# Designing a minibinder against a Mycolicibacterium NERD domain-containing protein

Target sequence: MSITPDEQPLLKSSERSTYRALIDQLEPNDLVVPGQRVTDHLKDHEVDFVVAIEGAGIVCIEVKGGEVWHDGDGWRQVRGGREFAIEPVRQAREACYALRDFIEKDPRCTQGRLRWDHVVVLPNTELPDDFGLPDCPRWKVIDRSDIGGLARRLNVP

Starting binder: QRRMSMQELLRKFQEKVDESNLDDPDDMYDLWRELVAENSGDGPEESSLEFIVFMIFFIVVRRFRRRLRRRRRRRQ

Modelled complex:
């Protein structure tokens, strides 16, 4: 059997905890797909999960483990004692647009637009409640304290 | 008679595509629509969400086929 119904063995630790939360909190009619299953169709874009929520829309999710913060100039991440510059919001947004463009371009897509959105999940980090950037208001970030309500956060109209 | 989740429908869709060796998107979409109808009983689904979920599944199925071809080449 070349297909695994449980995607957990293919995921990094931080991605695995996010995947578990999604599966536990979303409804049976919702879909969670690890982004690596769709990466070839997104060209140079990557995202960790694509979630289809019945009645709400499609959400692209980027997960960043370790300690994450924004220093005023950009996003930073420490993992394994090394510090990296990262672009999680841009990464999620661009993947979301690429997937939307690919799907909605098909003539069989005859409905009006569904909601398409992107969010960042920080499973090991808590951001200040008053965090906000022009391209990343606080509600686009689901931090460690928010994980218990992950599905509710994704269902915002 | 428990309805399958979307994750279970994806698994079943991939199995049937592989069993029938389907590669025509129209045939694959027909199969998907049959699976959705069987799972829901007899009610129609929202057509745009049904199609969008199909496109995500279609991408998933095609990625698995490409990945298997790449693994065979690397093992030569």
């Amino acid at each position: 059997m070349s297909i695994t119904p449980d995607e957990q063995p293919l995921l990094k630790s931080s991605e695995r905890s996010t995947y578990r939360a999604l599966i536990d909190q979303l409804e049976p009619n919702d879909l969670v797909v690890p982004g690596q299953r769709v990466t070839d169709h997104l060209k140079d874009h990557e995202v960790d999960f694509v979630v289809a929520i019945e009645g709400a829309g499609i959400v692209c999710i980027e997960v960043k483990g370790g300690e994450v913060w924004h220093d005023g100039d950009g996003w930073r991440q420490v993992r394994g004692g090394r510090e990296f510059a990262i672009e999680p919001v841009r990464q999620a947004r661009e993947a979301c647009y690429a997937l939307r463009d690919f799907i909605e371009k098909d003539p069989r897509c005859t409905q009006g637009r569904l909601r398409w959105d992107h969010v960042v999940v920080l499973p090991n980090t808590e951001l200040p409640d008053d965090f906000g950037l022009p391209d990343c208001p606080r509600w686009k970030v689901i931090d460690r304290s928010d994980i218990g309500g992950l599905a509710r956060r994704l269902n915002v109209p | 008679q428990r309805r399958m989740s979307m994750q279970e429908l994806l698994r079943k869709f991939q199995e049937k595509v592989d069993e029938s060796n389907l590669d025509d998107p129209d045939d694959m979409y027909d199969l998907w629509r049959e699976l959705v109808a069987e799972n829901s009983g007899d009610g129609p689904e929202e057509s745009s969400l049904e199609f969008i979920v199909f496109m995500i599944f279609f991408i998933v199925v095609r990625r698995f086929r490409r990945r298997l071809r790449r693994r065979r080449r690397r093992r030569q």

Every structure and binding effect here is a computed prediction, and none of these binders has been made or tested.

1. The first mutant is Gln14Phe/Ser48Phe/Met55His, in the binder's first and third helices. The starting design has no reliable placement on the target, so the old residues have no known partners. The combination is predicted to be damaging, and the start remains the baseline. The mutant is not reliably placed either, leaving no contacts to explain the result.

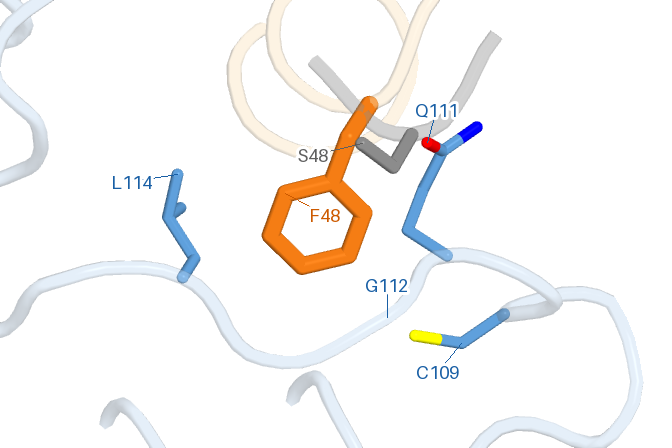
Ser48Phe near target Cys109, Gln111, Gly112 and Leu114, with the old side chain gray, the new one orange and target residues blue. Only one of the repeated predictions is pictured each time, with dashes for its possible hydrogen bonds; the text goes by what most predictions agree on, which may be fewer bonds.

2. Asp26Asn removes a negative charge from the binder's second helix, at a position with no known partner. The change is predicted to be tolerated, and the baseline stays. The binding mode is still uncertain, so this says little about the charge.

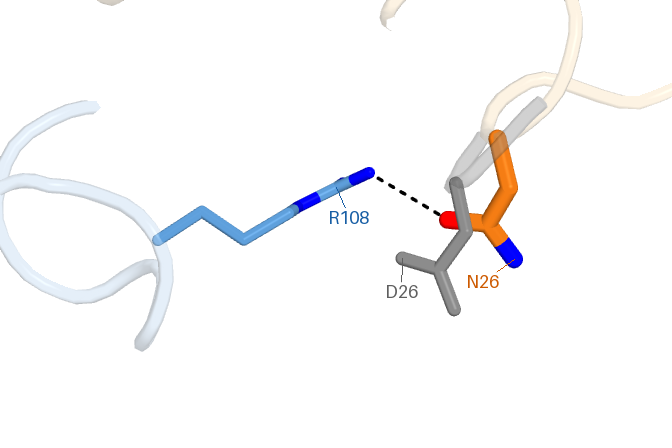
Asp26Asn with target Arg108.

3. Leu49Tyr replaces an aliphatic side chain in the third helix, again without known partners, by an aromatic ring with a hydroxyl. This mutant is predicted to bind more tightly and becomes the baseline. The binder now has a defined position, with Tyr49 lying against target Ala52, Ile53 and Glu54 and hydrogen-bonding to the backbone of Asn29, Ala52 and Glu54. The broad ring probably anchors the helix, perhaps helped by these bonds.

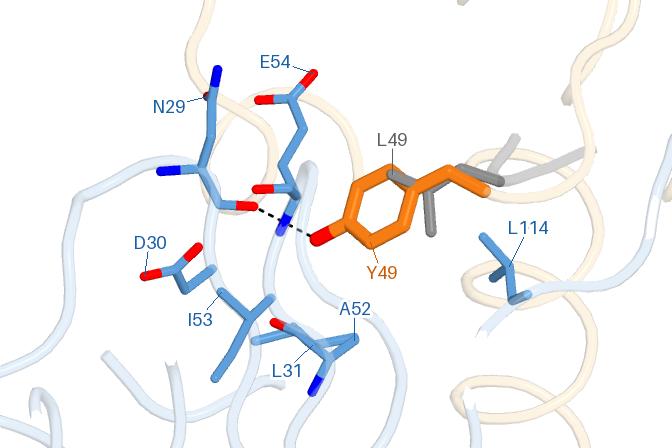
Leu49Tyr among target Asn29, Asp30, Leu31, Ala52, Ile53, Glu54 and Leu114.

4. Next comes Leu10Ala/Phe57Tyr/Arg65Ala. Binder Leu10 rests on target Leu31 and binder Phe57 on target Ile3, while Arg65 has no lasting partner. Predicted binding is essentially unchanged, so the baseline is kept. None of the new residues holds a contact, but binder Gln7 now reaches target Leu31 and the Val32 backbone, which may offset the losses.

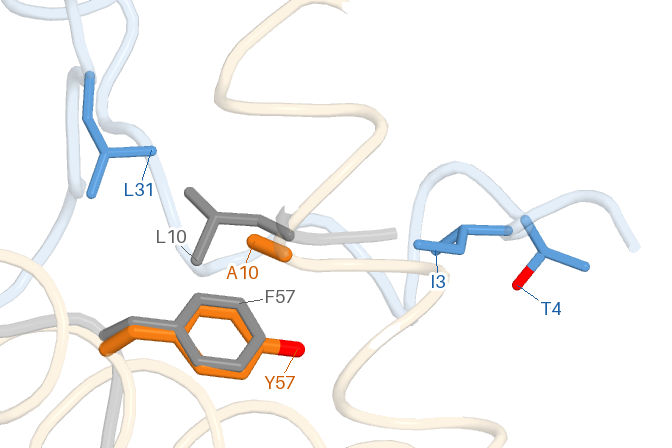
Phe57Tyr and Leu10Ala with target Ile3, Thr4 and Leu31.

5. Glu46Thr/Tyr49Trp/Leu68Tyr alters a binder loop residue that grazes target Thr110 and Gln111, the hydrogen-bonded tyrosine, and a leucine with no stable contact. The set is predicted to be tolerated and is not carried forward. The binder shifts, and Trp49 loses the hydrogen bonds but covers target Ala52, Ile53, Glu54, Ile58 and Leu114. Thr46 and Tyr68 hold no contacts. Extra nonpolar surface may replace the bonds, suggesting that a large aromatic matters more here than the hydroxyl itself.

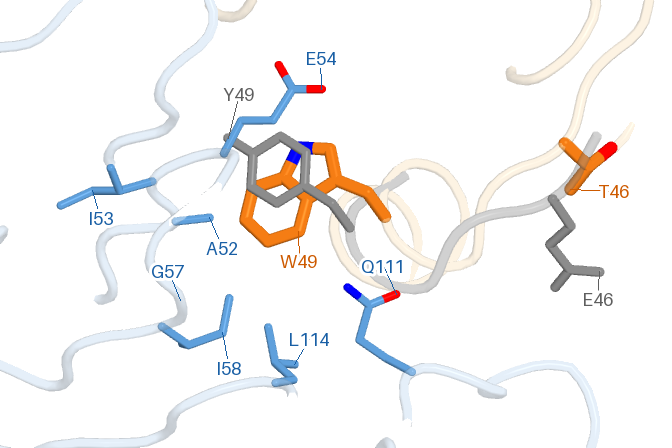
Tyr49Trp and Glu46Thr with target Ala52, Ile53, Glu54, Gly57, Ile58, Gln111 and Leu114.

6. Ile56Leu moves the branch point of a third-helix side chain that sits against target Val33, Val50 and Ile58. No real change in binding is predicted, and Ile56 stays. Leucine keeps target Val50 and trades the others for Leu99 and Ile103. This hydrophobic patch seems broad enough for either shape.

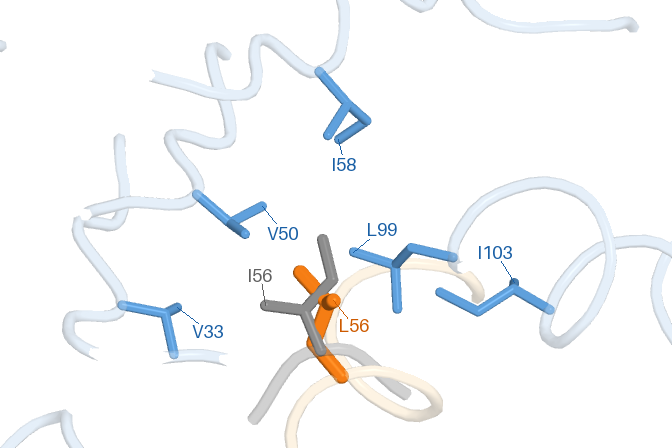
Ile56Leu among target Val33, Val50, Ile58, Leu99 and Ile103.

7. In Asp26Asn/Glu46Asp/Val60Leu, the old binder residues respectively form a salt bridge with target Arg108, brush Thr110 and Gln111, and contact Val33. These changes are predicted to be tolerated, leaving the baseline as it is. Asn26 still hydrogen-bonds to target Arg108, Asp46 skims Thr110, and Leu60 adds Val50. Each roughly preserves its predecessor's role, which probably explains the even result.

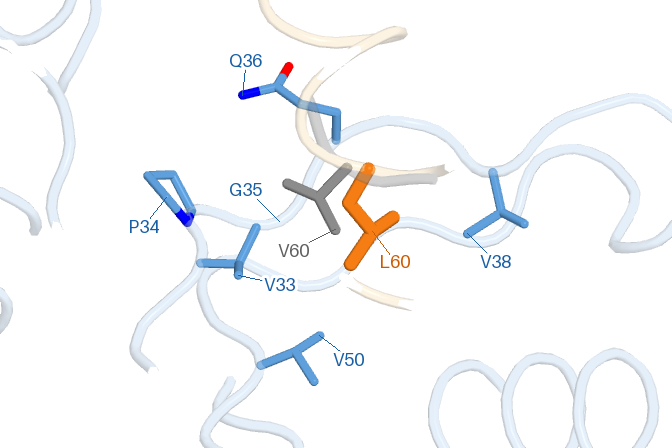
Val60Leu with target Val33, Pro34, Gly35, Gln36, Val38 and Val50.

8. Pro25Ile replaces a proline early in the second helix that only just reaches target Arg108. The mutant is predicted to bind far more tightly and is the new baseline. Ile25 makes the same marginal contact, so local packing does not explain the gain. Elsewhere, binder Gln7 picks up target Ile23 and Val32, while binder Leu10, Tyr29 and Ile56 each lose a contact. Removing proline's backbone constraint may let the helices settle differently.

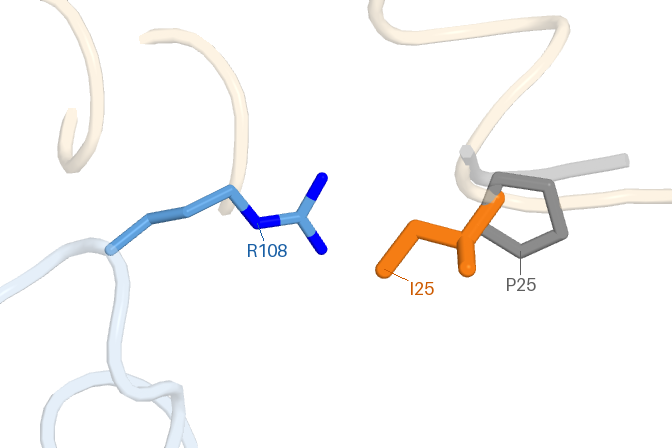
Pro25Ile beside target Arg108.

9. Ile59Met puts a longer, unbranched side chain where the binder's third helix meets Phe102 and Ile103 of a target helix. The prediction is weaker binding, so Ile59 is retained. Methionine keeps target Phe102 but exchanges Ile103 for Leu99, and binder Gln7 loses its recent contacts. Compact, stiffer isoleucine may hold the two helices together better.

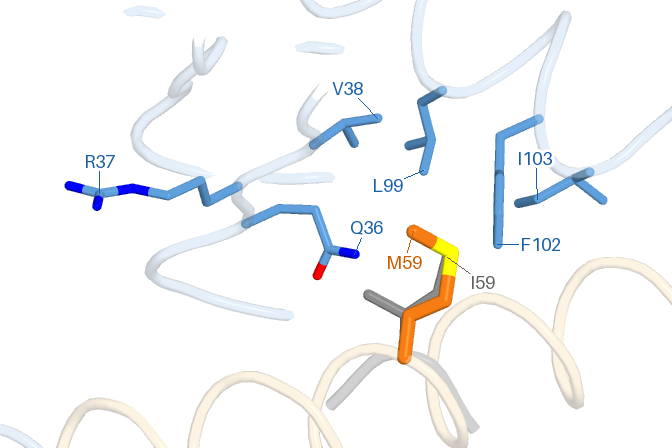
Ile59Met with target Gln36, Arg37, Val38, Leu99, Phe102 and Ile103.

10. Ser47Thr/Phe51Asp changes a binder loop serine with no steady partner and a phenylalanine lying on target Asp106, Arg108 and Cys109. The pair is predicted to be damaging and is dropped. Thr47 grazes target Thr110, and Asp51 hydrogen-bonds to it but leaves all of the ring's partners. Lost aromatic packing and a new charge near target Asp106 are plausible causes, though the two changes are not separated.

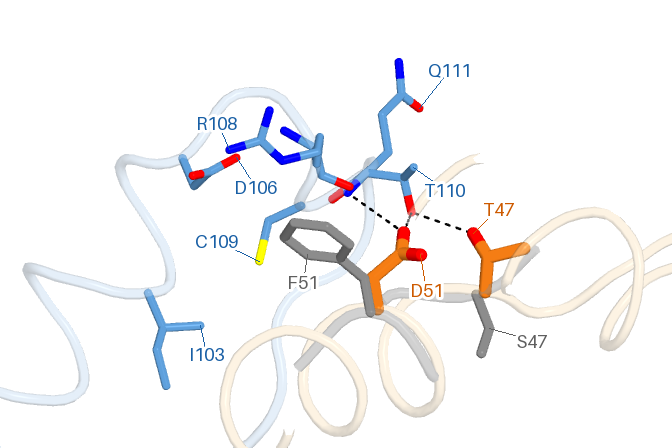
Phe51Asp and Ser47Thr with target Ile103, Asp106, Arg108, Cys109, Thr110 and Gln111.

11. Phe57Asp swaps a binder ring, currently against target Leu31, for a short acid. This mutant is predicted to bind more weakly, and the baseline holds. Asp57 finds no stable partner. Tyr57 also lacked one in the tolerated fourth mutant, so the likelier problem is a charge beside a nonpolar surface, or aspartate's poor fit in a helix.

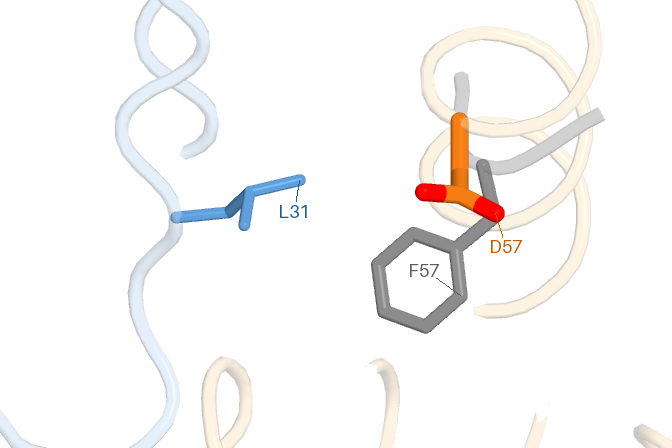
Phe57Asp next to target Leu31.

12. Ser48Thr/Ile52Val adds a methyl group at one third-helix position and removes one a turn later. Binder Ser48 hydrogen-bonds to the backbone of target Gln111, and Ile52 nestles among target Ile58, Ile103, Cys109, Leu114 and Trp116. The pair is predicted to be advantageous and joins the baseline. Thr48 bonds to the target's Gly112 backbone and contacts Leu114, while Val52 keeps every partner except Cys109. The helix may now seat more snugly, although neither change can be credited alone.

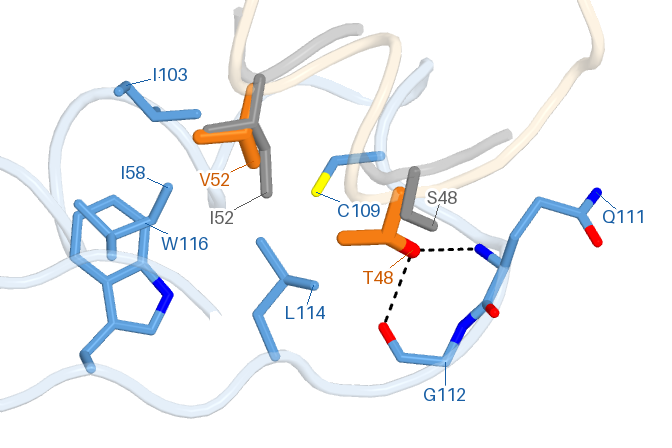
Ile52Val and Ser48Thr with target Ile58, Ile103, Cys109, Gln111, Gly112, Leu114 and Trp116.

13. Arg63Gln shortens and neutralizes a third-helix side chain that hydrogen-bonds to the backbone of target Pro34. The change is predicted to be damaging, and the baseline is unaltered. Gln63 only brushes target Gln36, Arg37, Asp40 and His41, and binder Ile56 and Val60 both lose target Val33. With no replacement hydrogen bond, this stretch of helix probably sits more loosely.

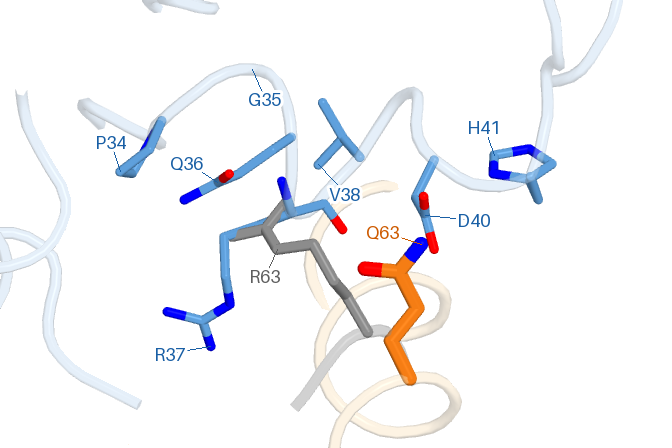
Arg63Gln with target Pro34, Gly35, Gln36, Arg37, Val38, Asp40 and His41.

14. Arg11Ala/Glu46Leu/Arg63Gln combines that change with two others. Binder Arg11 and Glu46 lightly touch target Ser2 and Gln111, respectively, and Arg63 has its bond to the Pro34 backbone. Tighter binding is predicted, and all three enter the baseline. Ala11 has no steady contact and Leu46 still skims target Gln111, but Gln63 now hydrogen-bonds to the target's Arg37 backbone. Binder Met6 and Gln7 also rearrange, gaining bonds to the backbone of target Asn29 and Glu27. Since Arg63Gln alone is predicted to be damaging, the gain presumably depends on one or both companions, which may allow glutamine to find its new partner.

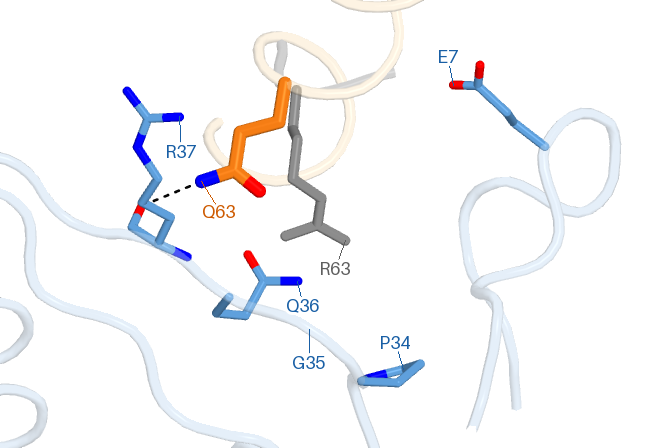
Arg63Gln with target Glu7, Pro34, Gly35, Gln36 and Arg37.

15. Asp24Thr removes a charge from the binder loop before the second helix, where aspartate has no lasting target contact. It is predicted to be tolerated and is not adopted. Threonine makes no contact either, which probably explains the lack of effect.

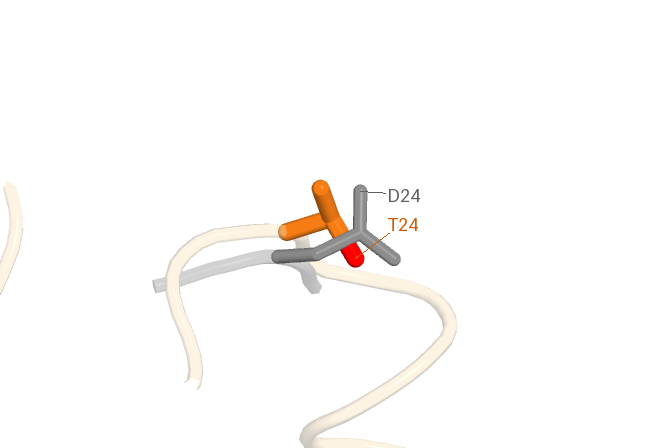
Asp24Thr, with no target residue close enough to be drawn.

16. Arg73Gly removes a side chain with no stable partner from the binder's arginine-rich end. Predicted binding stays about level, and the baseline stands. Gly73 is also away from the target, so any added flexibility seems to matter little.

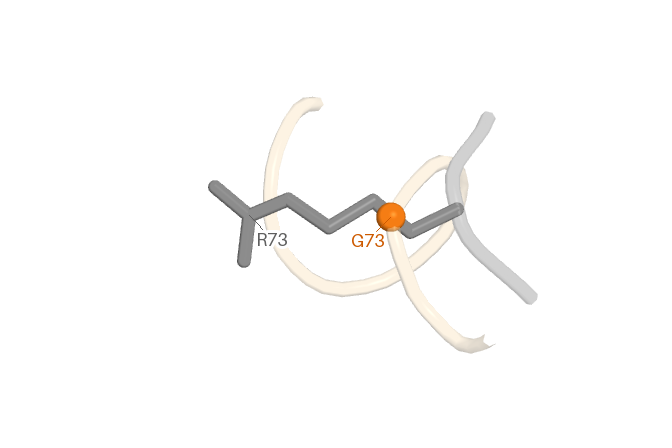
Arg73Gly, with no target residue near enough to appear.

The best design is the fourteenth mutant, which carries Arg11Ala/Pro25Ile/Glu46Leu/Ser48Thr/Leu49Tyr/Ile52Val/Arg63Gln. It is predicted to bind far more tightly than the start, through a confidently modelled interface.

Final binder: QRRMSMQELLAKFQEKVDESNLDDIDDMYDLWRELVAENSGDGPELSTYEFVVFMIFFIVVRQFRRRLRRRRRRRQ

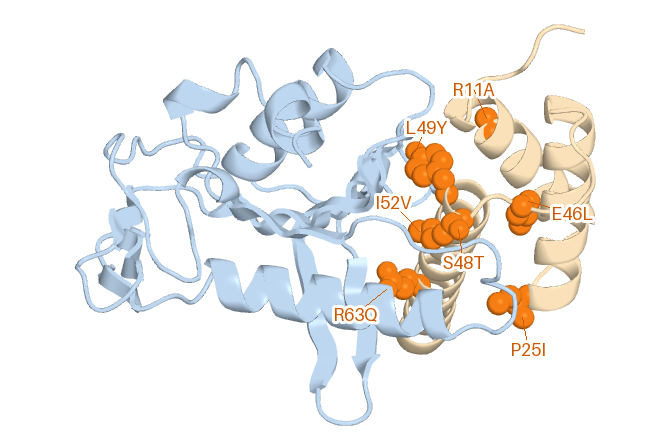
The whole final complex, with the target pale blue, the binder pale orange and the side chains that differ from the start as orange spheres.

The predictions favor a binder whose third helix lays nonpolar side chains across the target's strands and neighboring helix. They favor a large aromatic at binder position 49, against target Ala52 to Glu54, and phenylalanine at 51, over target Ile103 and Asp106 to Cys109. Branched aliphatic residues suit position 52, among target Ile58, Ile103, Leu114 and Trp116, as well as 56, on Val33, and 59, on Phe102 and Ile103. Binder Met55 shares those last two partners, and an aromatic suits position 57.

Around this core, the modelled hydrogen bonds go largely to the target's backbone: binder Thr48 to Gln111 and Gly112, Gln7 to the Glu27 to Asp30 loop, and Gln63 to Arg37. Binder Asp26 pairs with target Arg108, although asparagine also appears acceptable. The largest predicted single step comes from isoleucine at binder position 25, despite its minimal contact with the target.

The predictions argue against proline at 25, methionine at 59, aspartate at 57 and probably at 51, and glutamine at 63 without its accompanying changes. Binder positions 24 and 73, away from the target, appear to offer little.